Stepwise replacements in a minibinder against a Listeria YozE protein

The target is the YozE SAM-like domain-containing protein from Listeria weihenstephanensis.

Target sequence: MFQFVLEFLTAFIDVAPFGDSKEKRAKRMVVKLSKESWFASYYDQPAYKTVLYHDKTMRDKLSSYKFVNNLYQKENCRRDFLAYWDEIASH

Starting binder sequence: SITIIEIIFVLLKLYFQILFIISRYKYLYKKYKEAIKKIEKEEEDEEDKKYEKREAKDDLKDGIEDLKEALIRVIERAIRRLIEILAQA

A model of the two together, with the target as the first chain:
Amino acid sequence: MFQFVLEFLTAFIDVAPFGDSKEKRAKRMVVKLSKESWFASYYDQPAYKTVLYHDKTMRDKLSSYKFVNNLYQKENCRRDFLAYWDEIASH
Amino acid sequence: SITIIEIIFVLLKLYFQILFIISRYKYLYKKYKEAIKKIEKEEEDEEDKKYEKREAKDDLKDGIEDLKEALIRVIERAIRRLIEILAQA
């Protein structure tokens, strides 16, 4: 009886989906952006890499396909993004 | 014998786990359809619609992949448990 109850209670752990879709999109975008020298030069610095994964606003930005496309196409958007990254890395 | 009872419980557990996975798939697809409908109703810029629909589609795809991995995991565990039960018989 106890063994069967325990097995039933654990059944939902086996089937629970894991992972945040927004976080998965952001990680895919980081991989794509890491091919660009302007991004890699920041990302390769440990302080910048650390805050990238812990800051909610950075995750929101990097999970947006429109925002990332703007980083590739608009220099002012890229400049503003790097300035924000500098700000959060200084804390 | 106890062996038959144990086999029945493994199969019942697997059956309910599969039903749960199917229910989660239906929920994910419903959420996707709701997201697409909301985008079509609320966004005016066609380019913004395109990006947001692609995000919603990739979110659904990610959720389906998680469910596929869960399905494989529960089947493998059920098979492993059945082999253990039969080895003890």

Every structure and every effect on binding described here comes from computation, with no experiment behind it.

Round 1 makes three replacements in the starting binder: Phe20Leu in helix 1, and Asp48Tyr and Arg77Lys in helix 2. The variant is predicted to be a much weaker binder. In the parent sequence, Phe20 rests on target Phe12 and Val15, while Asp48 and Arg77 form salt bridges with target Lys66 and Asp14. Tyrosine gives up the charge that pairs with Lys66, but the variant cannot be placed reliably on the target, and no single replacement can be blamed.

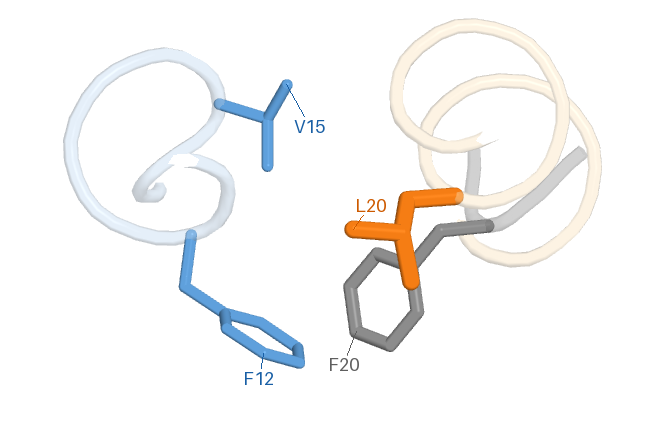
Phe20Leu beside target Phe12 and Val15, with the old side chain in gray, the new one in orange and target residues in blue. These views use one predicted model apiece and draw its polar contacts as dashes; a bond that most other predictions lack is treated as absent in the text.

Round 2 combines Ile21Phe in helix 1 with Tyr51Ile and Asp62Glu in helix 2. Predicted affinity stands far below that of the parent sequence. Binder Ile21 originally touches target Val15, Asp62 pairs with target Arg28, and Tyr51 lies against target Tyr65, Lys66 and Asn69, hydrogen bonding to the last. Isoleucine cannot make that bond, though without a dependable pose the cause stays open.

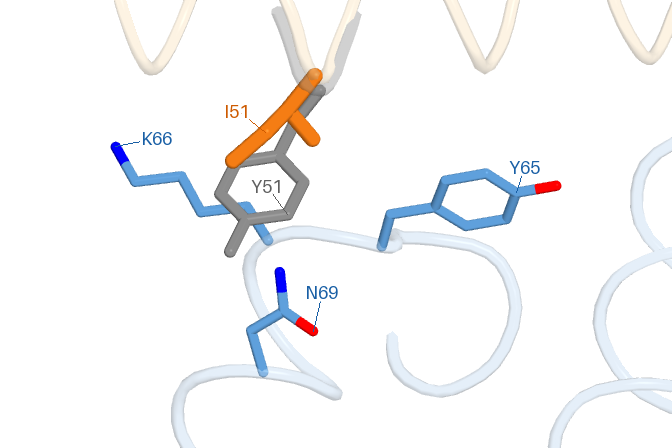
Tyr51Ile with target Tyr65, Lys66 and Asn69.

If the binder is given Phe20Val alone, as in round 3, it will likely bind about as well as before. The smaller side chain loses target Phe12 but still reaches Val15, suggesting that a modest hydrophobic group is enough here. The parent sequence is kept.

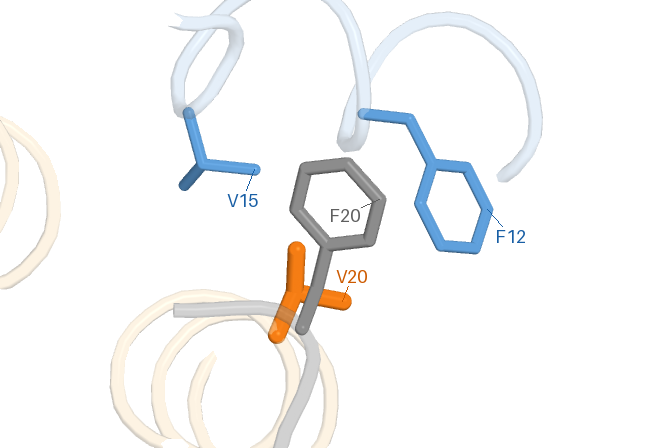
Phe20Val with target Phe12 and Val15.

Round 4 examines Asp58Met in helix 2. Modelled binding is greatly diminished by it. Binder Asp58 sits against target Tyr65 and hydrogen bonds to it, whereas the methionine variant finds no convincing pose. Methionine has neither the charge nor the hydrogen-bonding strength of a carboxylate, which probably matters on this polar surface.

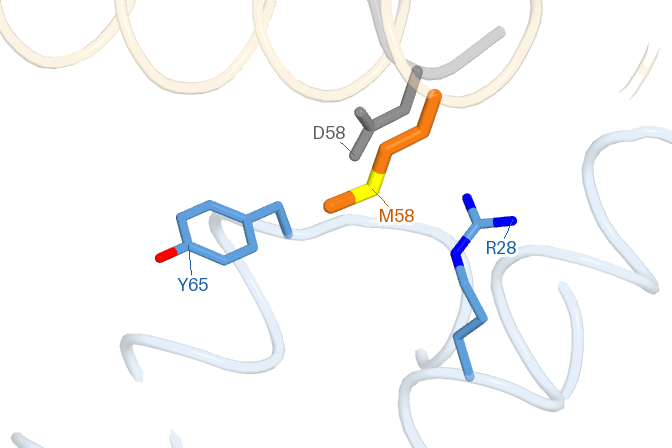
Asp58Met with target Arg28 and Tyr65.

Round 5 brings together Gln17Trp in helix 1 and Asp66Tyr and Ala70Asn in helix 2. This variant is expected to be a far weaker binder. In the parent sequence, Gln17 hydrogen bonds to target Asp14 and the Ala11 backbone, Asp66 pairs with target Lys24, and Ala70 only grazes target Asp14 and Val15. All three side chains grow, so crowding is plausible, but the new complex is too uncertain to show it.

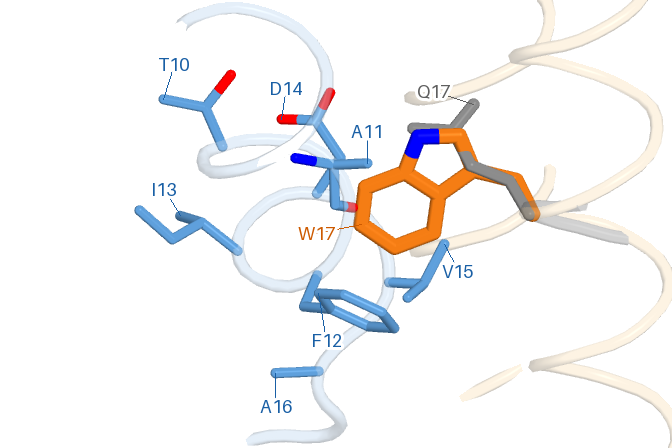
Gln17Trp, overlaid on the parent pose, with target residues Thr10 through Ala16.

After round 6, with Arg24His in helix 1 and Ala70Asp and Arg77His in helix 2, computed affinity is far below that of the parent sequence. Binder Arg24 has no lasting target contact to begin with. The other replacements put an acid near target Asp14 and swap its arginine partner for a mostly neutral histidine. Either could be unfavorable, although no trustworthy pose emerges.

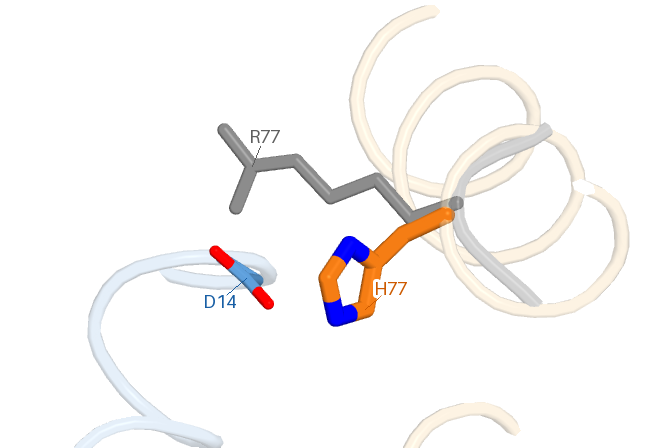
Arg77His, overlaid on the parent pose, with target Asp14.

Given Gln17Trp by itself in round 7, the binder will likely bind much worse. Tryptophan lies against target Phe8, Ala11 and Phe12, but the glutamine's hydrogen bonds are gone. Neighbors rearrange too: binder Lys13 leaves target Ala11 for Phe4 and Glu7, and binder Phe20 loses target Val15. Added aromatic contact apparently cannot make up for a well-fitted amide.

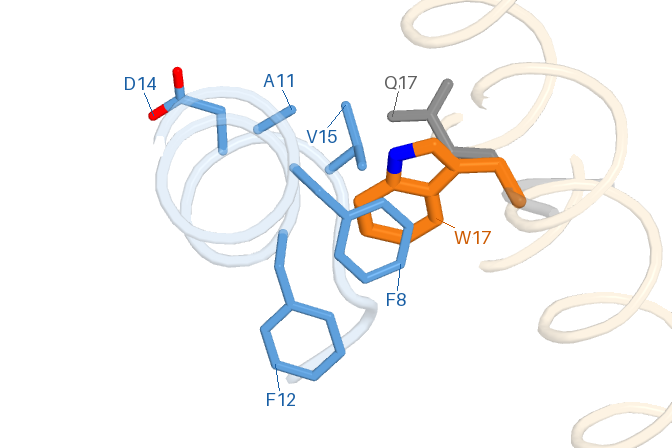
Gln17Trp with target Phe8, Ala11, Phe12, Asp14 and Val15.

Round 8 tests Asp62Ser in helix 2, and predicted binding is diminished. Binder Asp62 leans on target Lys24 and forms a salt bridge with Arg28, while the short, neutral serine merely brushes Ser21 and Lys24. Binder Asp58 takes up Arg28 instead, yet this basic patch seems to prefer an acid at position 62 as well.

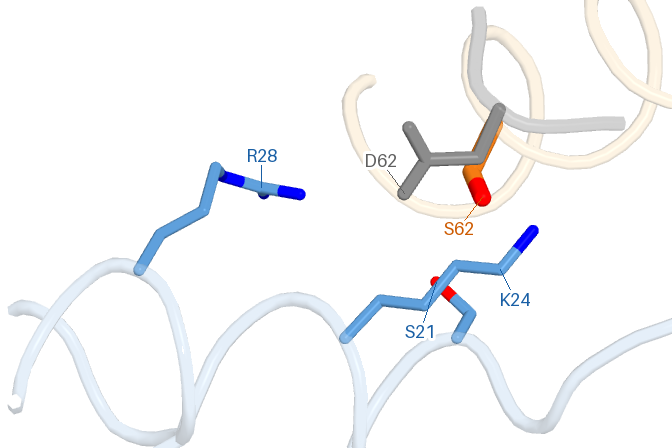
Asp62Ser with target Ser21, Lys24 and Arg28.

Round 9 combines Lys13Arg and Phe20Val in helix 1 with Asp59Asn in helix 2. The variant is predicted to be a stronger binder. Arg13 keeps the lysine's contact with target Ala11 and adds a salt bridge to Asp14. Asn59 exchanges a salt bridge with target Arg25 for hydrogen bonds to Ser21 and Arg25. Binder Asp58 now pairs with both Arg25 and Arg28, and binder Leu28 meets target Phe18. Since Phe20Val alone made little difference, the gain probably involves one or both of the others. All three enter the parent sequence.

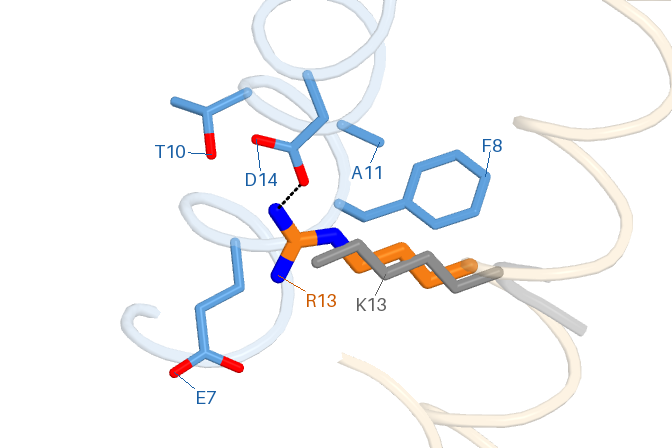
Lys13Arg with target Glu7, Phe8, Thr10, Ala11 and Asp14.

Round 10 introduces Phe16Met in helix 1 and Glu55Tyr and Leu67Ile in helix 2. Expected affinity falls far below that of the new parent sequence. There, Phe16 touches target Phe8 and Ala11, Leu67 touches target Phe18, and Glu55 lies against target Arg25 and hydrogen bonds to the Tyr65 backbone. A bulky ring may not suit that polar site, but the variant has no reliable pose to inspect.

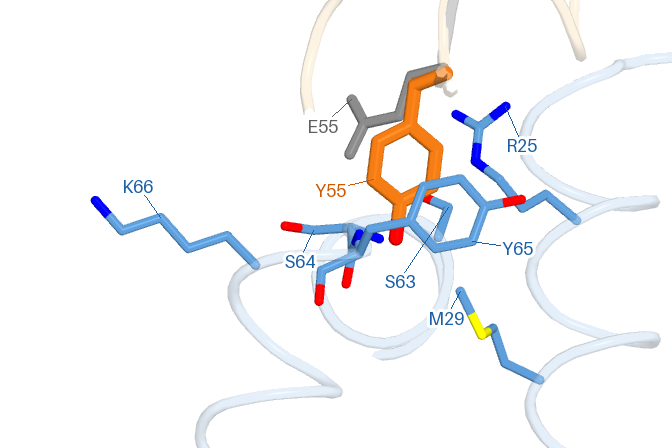
Glu55Tyr, overlaid on the parent pose, with target Arg25, Met29 and Ser63 through Lys66.

With only Phe16Met, in round 11, the binder will likely bind much as before. Methionine holds no steady contact with the target, so the ring's packing on Phe8 and Ala11 appears dispensable. This points toward Glu55Tyr, Leu67Ile or the combination as the trouble in round 10. The parent sequence keeps Phe16.

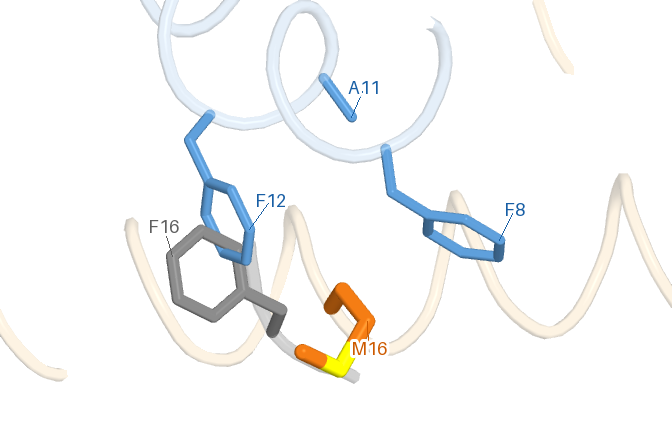
Phe16Met with target Phe8, Ala11 and Phe12.

Round 12 examines Gln17Tyr in helix 1. Computed binding is sharply diminished, and no credible complex forms. Like tryptophan, tyrosine is probably too large and rigid to reproduce the glutamine's hydrogen bonds to target Ala11 and Asp14, despite having a polar group of its own.

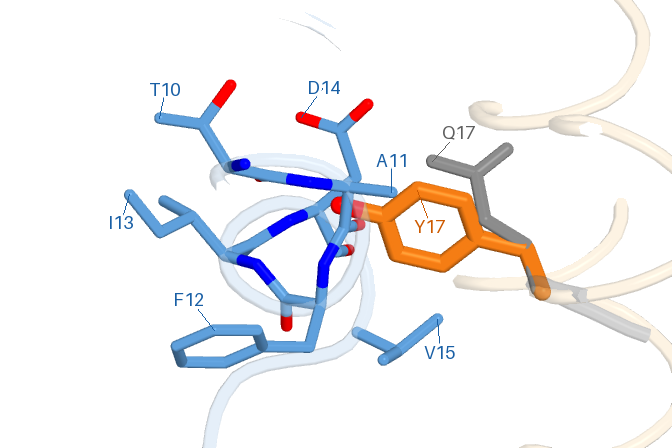
Gln17Tyr, overlaid on the parent pose, with target residues Thr10 through Val15.

Round 13 places Asp58Asn, Asp66Tyr and Arg73Met in helix 2. The result is predicted to be a far weaker binder. In the parent sequence, Asp58 pairs with target Arg25 and Arg28, Asp66 engages target Lys24 and the Gly19 backbone, and Arg73 hydrogen bonds to the target Asp14 backbone. Removing acids that face basic residues is a likely cause, although the uncertain pose leaves this unresolved.

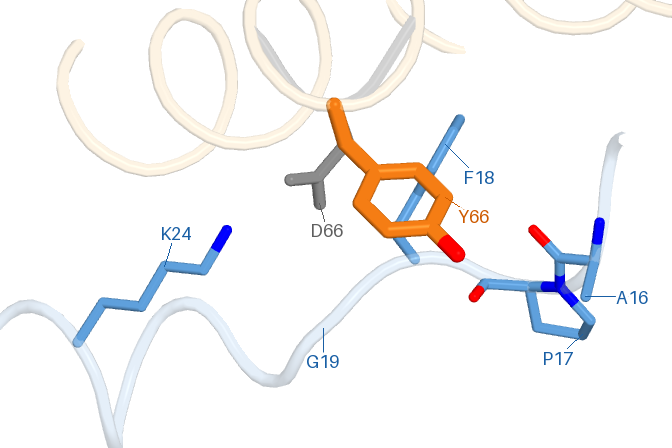
Asp66Tyr, overlaid on the parent pose, with target Ala16 through Gly19 and Lys24.

After Arg54Met in helix 2, the replacement of round 14, predicted affinity stands above that of the parent sequence. Both side chains lie against target Tyr65, and binder Gln17 regains a contact with target Val15, so the contacts explain little. Methionine may suit the aromatic ring while removing a positive charge from a helix that faces arginines and lysines. Met54 is carried forward.

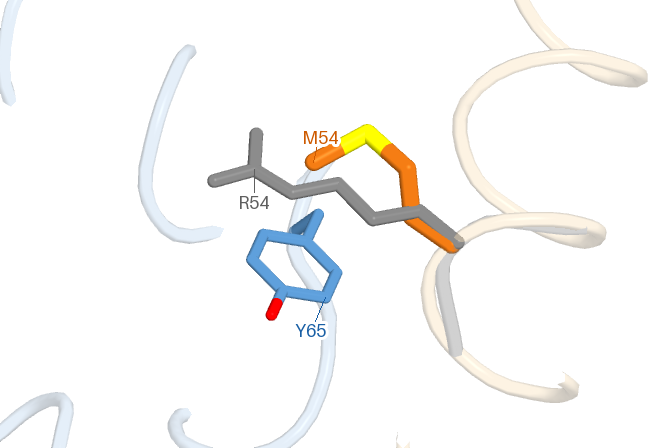
Arg54Met with target Tyr65.

If the binder is given Tyr51Glu in helix 2, as in round 15, it will likely bind far worse. The variant does not settle into a reliable pose. An acid might seem a good partner for target Lys66, but it probably cannot replace the broad ring that spans Tyr65, Lys66 and Asn69.

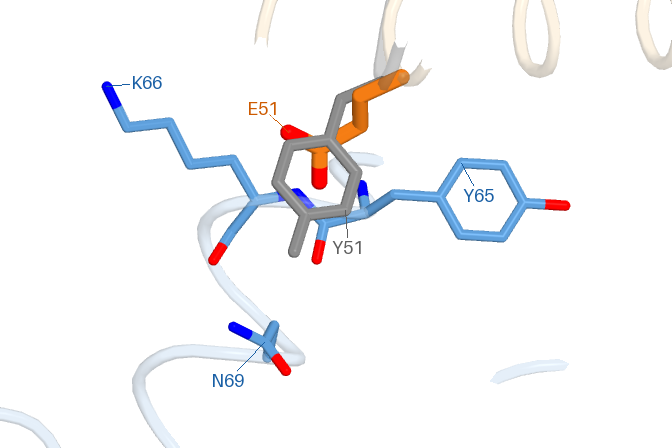
Tyr51Glu, overlaid on the parent pose, with target Tyr65, Lys66 and Asn69.

Round 16 examines Tyr51Glu together with Asp58Glu and Arg77Lys, all in helix 2. Modelled binding is greatly diminished. Glu51 hardly reaches the tyrosine's former partners, and binder Asp48 loses its salt bridge to target Lys66. The longer Glu58 keeps target Arg28 and touches Met29, but gives up Arg25 and the hydrogen bond to Tyr65. Lys77 still pairs with target Asp14. Tyr51Glu could account for the drop by itself, so the other replacements cannot be judged.

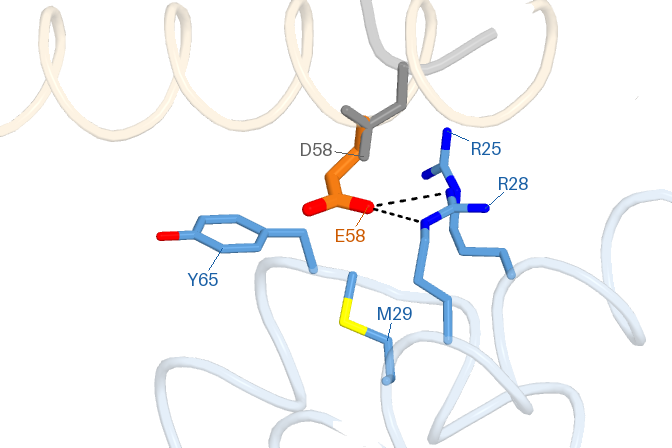
Asp58Glu with target Arg25, Arg28, Met29 and Tyr65.

Round 17 combines Gln17Asn in helix 1 with Arg73Gln and Arg77Lys in helix 2. The variant is expected to be a stronger binder. The shorter amide of Asn17 trades the hydrogen bond to target Ala11 for bonds to the Phe12 and Asp14 backbone, and nestles against Ile13, Asp14 and Val15. Binder Arg13 gains hydrogen bonds to the target Ala11 and Phe12 backbone. Gln73 lets go of the target, while Lys77 preserves the salt bridge to Asp14. The richer backbone bonding may explain the gain, though no replacement is isolated. All three join the parent sequence.

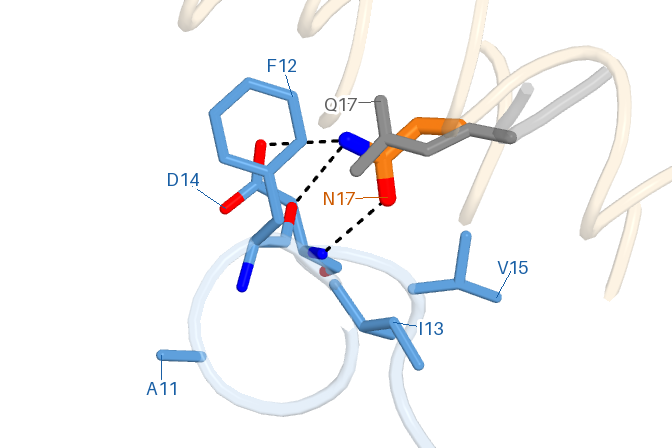
Gln17Asn with target residues Ala11 through Val15.

Round 18 makes Leu12Trp and Asn17Phe in helix 1 and Asp62Ser in helix 2. Predicted affinity stands far below that of the parent sequence. The pose shifts, and Trp12 reaches target Phe8 where leucine had no steady contact. Phe17 retains only target Val15, binder Arg13 loses its backbone hydrogen bonds, and Ser62 lacks the salt bridge to target Arg28. These losses echo rounds 7 and 8, but their shares cannot be separated.

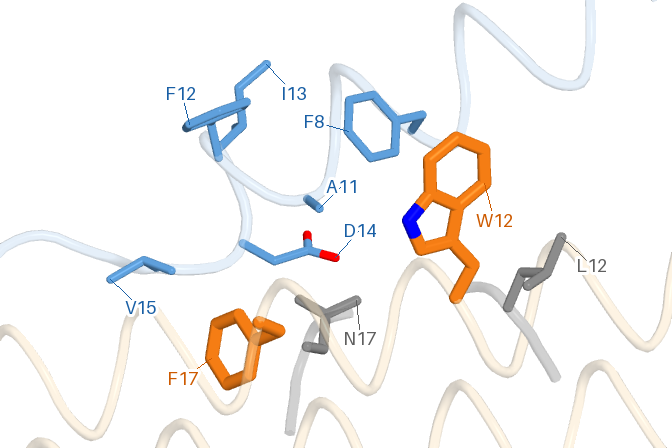
Asn17Phe and Leu12Trp with target Phe8 and Ala11 through Val15.

The best design is that of round 17, with a confidently modelled interface and far better predicted binding than the start. It carries Lys13Arg, Gln17Asn, Phe20Val, Arg54Met, Asp59Asn, Arg73Gln and Arg77Lys.

Final binder sequence: SITIIEIIFVLLRLYFNILVIISRYKYLYKKYKEAIKKIEKEEEDEEDKKYEKMEAKDNLKDGIEDLKEALIQVIEKAIRRLIEILAQA

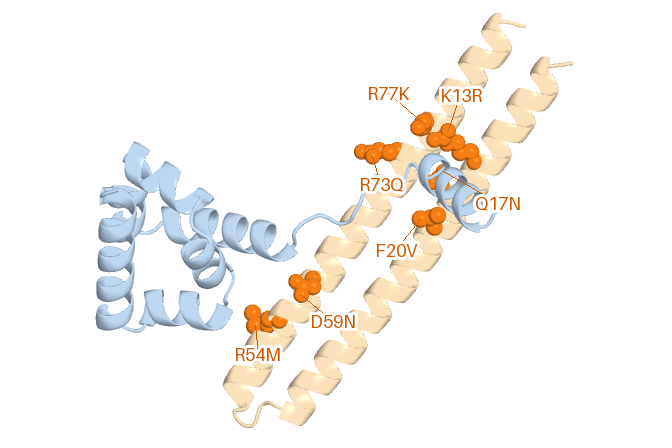
The final complex, with the target in pale blue, the binder in pale orange and side chains that differ from the start as orange spheres.

Around target Ala11 through Val15, the predictions favor hydrogen bonds to the exposed backbone and positive partners for Asp14. Binder position 17 suits an amide, asparagine in the best design, supported by Arg13 and a basic residue at 77. Hydrophobic side chains at binder positions 20, 21, 28 and 67 cover target Val15 and Phe18, and positions 16 and 20 tolerate losing their rings.

Opposite target Lys24, Arg25 and Arg28, the predictions favor aspartates at binder positions 58 and 62, with the best design also using Glu55, Asp66 and a neutral Asn59. Around target Tyr65, Lys66 and Asn69, they favor tyrosine at binder position 51 and methionine over arginine at 54, with Asp48 pairing with Lys66. They argue against aromatic bulk at 17, an acid in place of Tyr51, and removing the carboxylate at 58 or 62.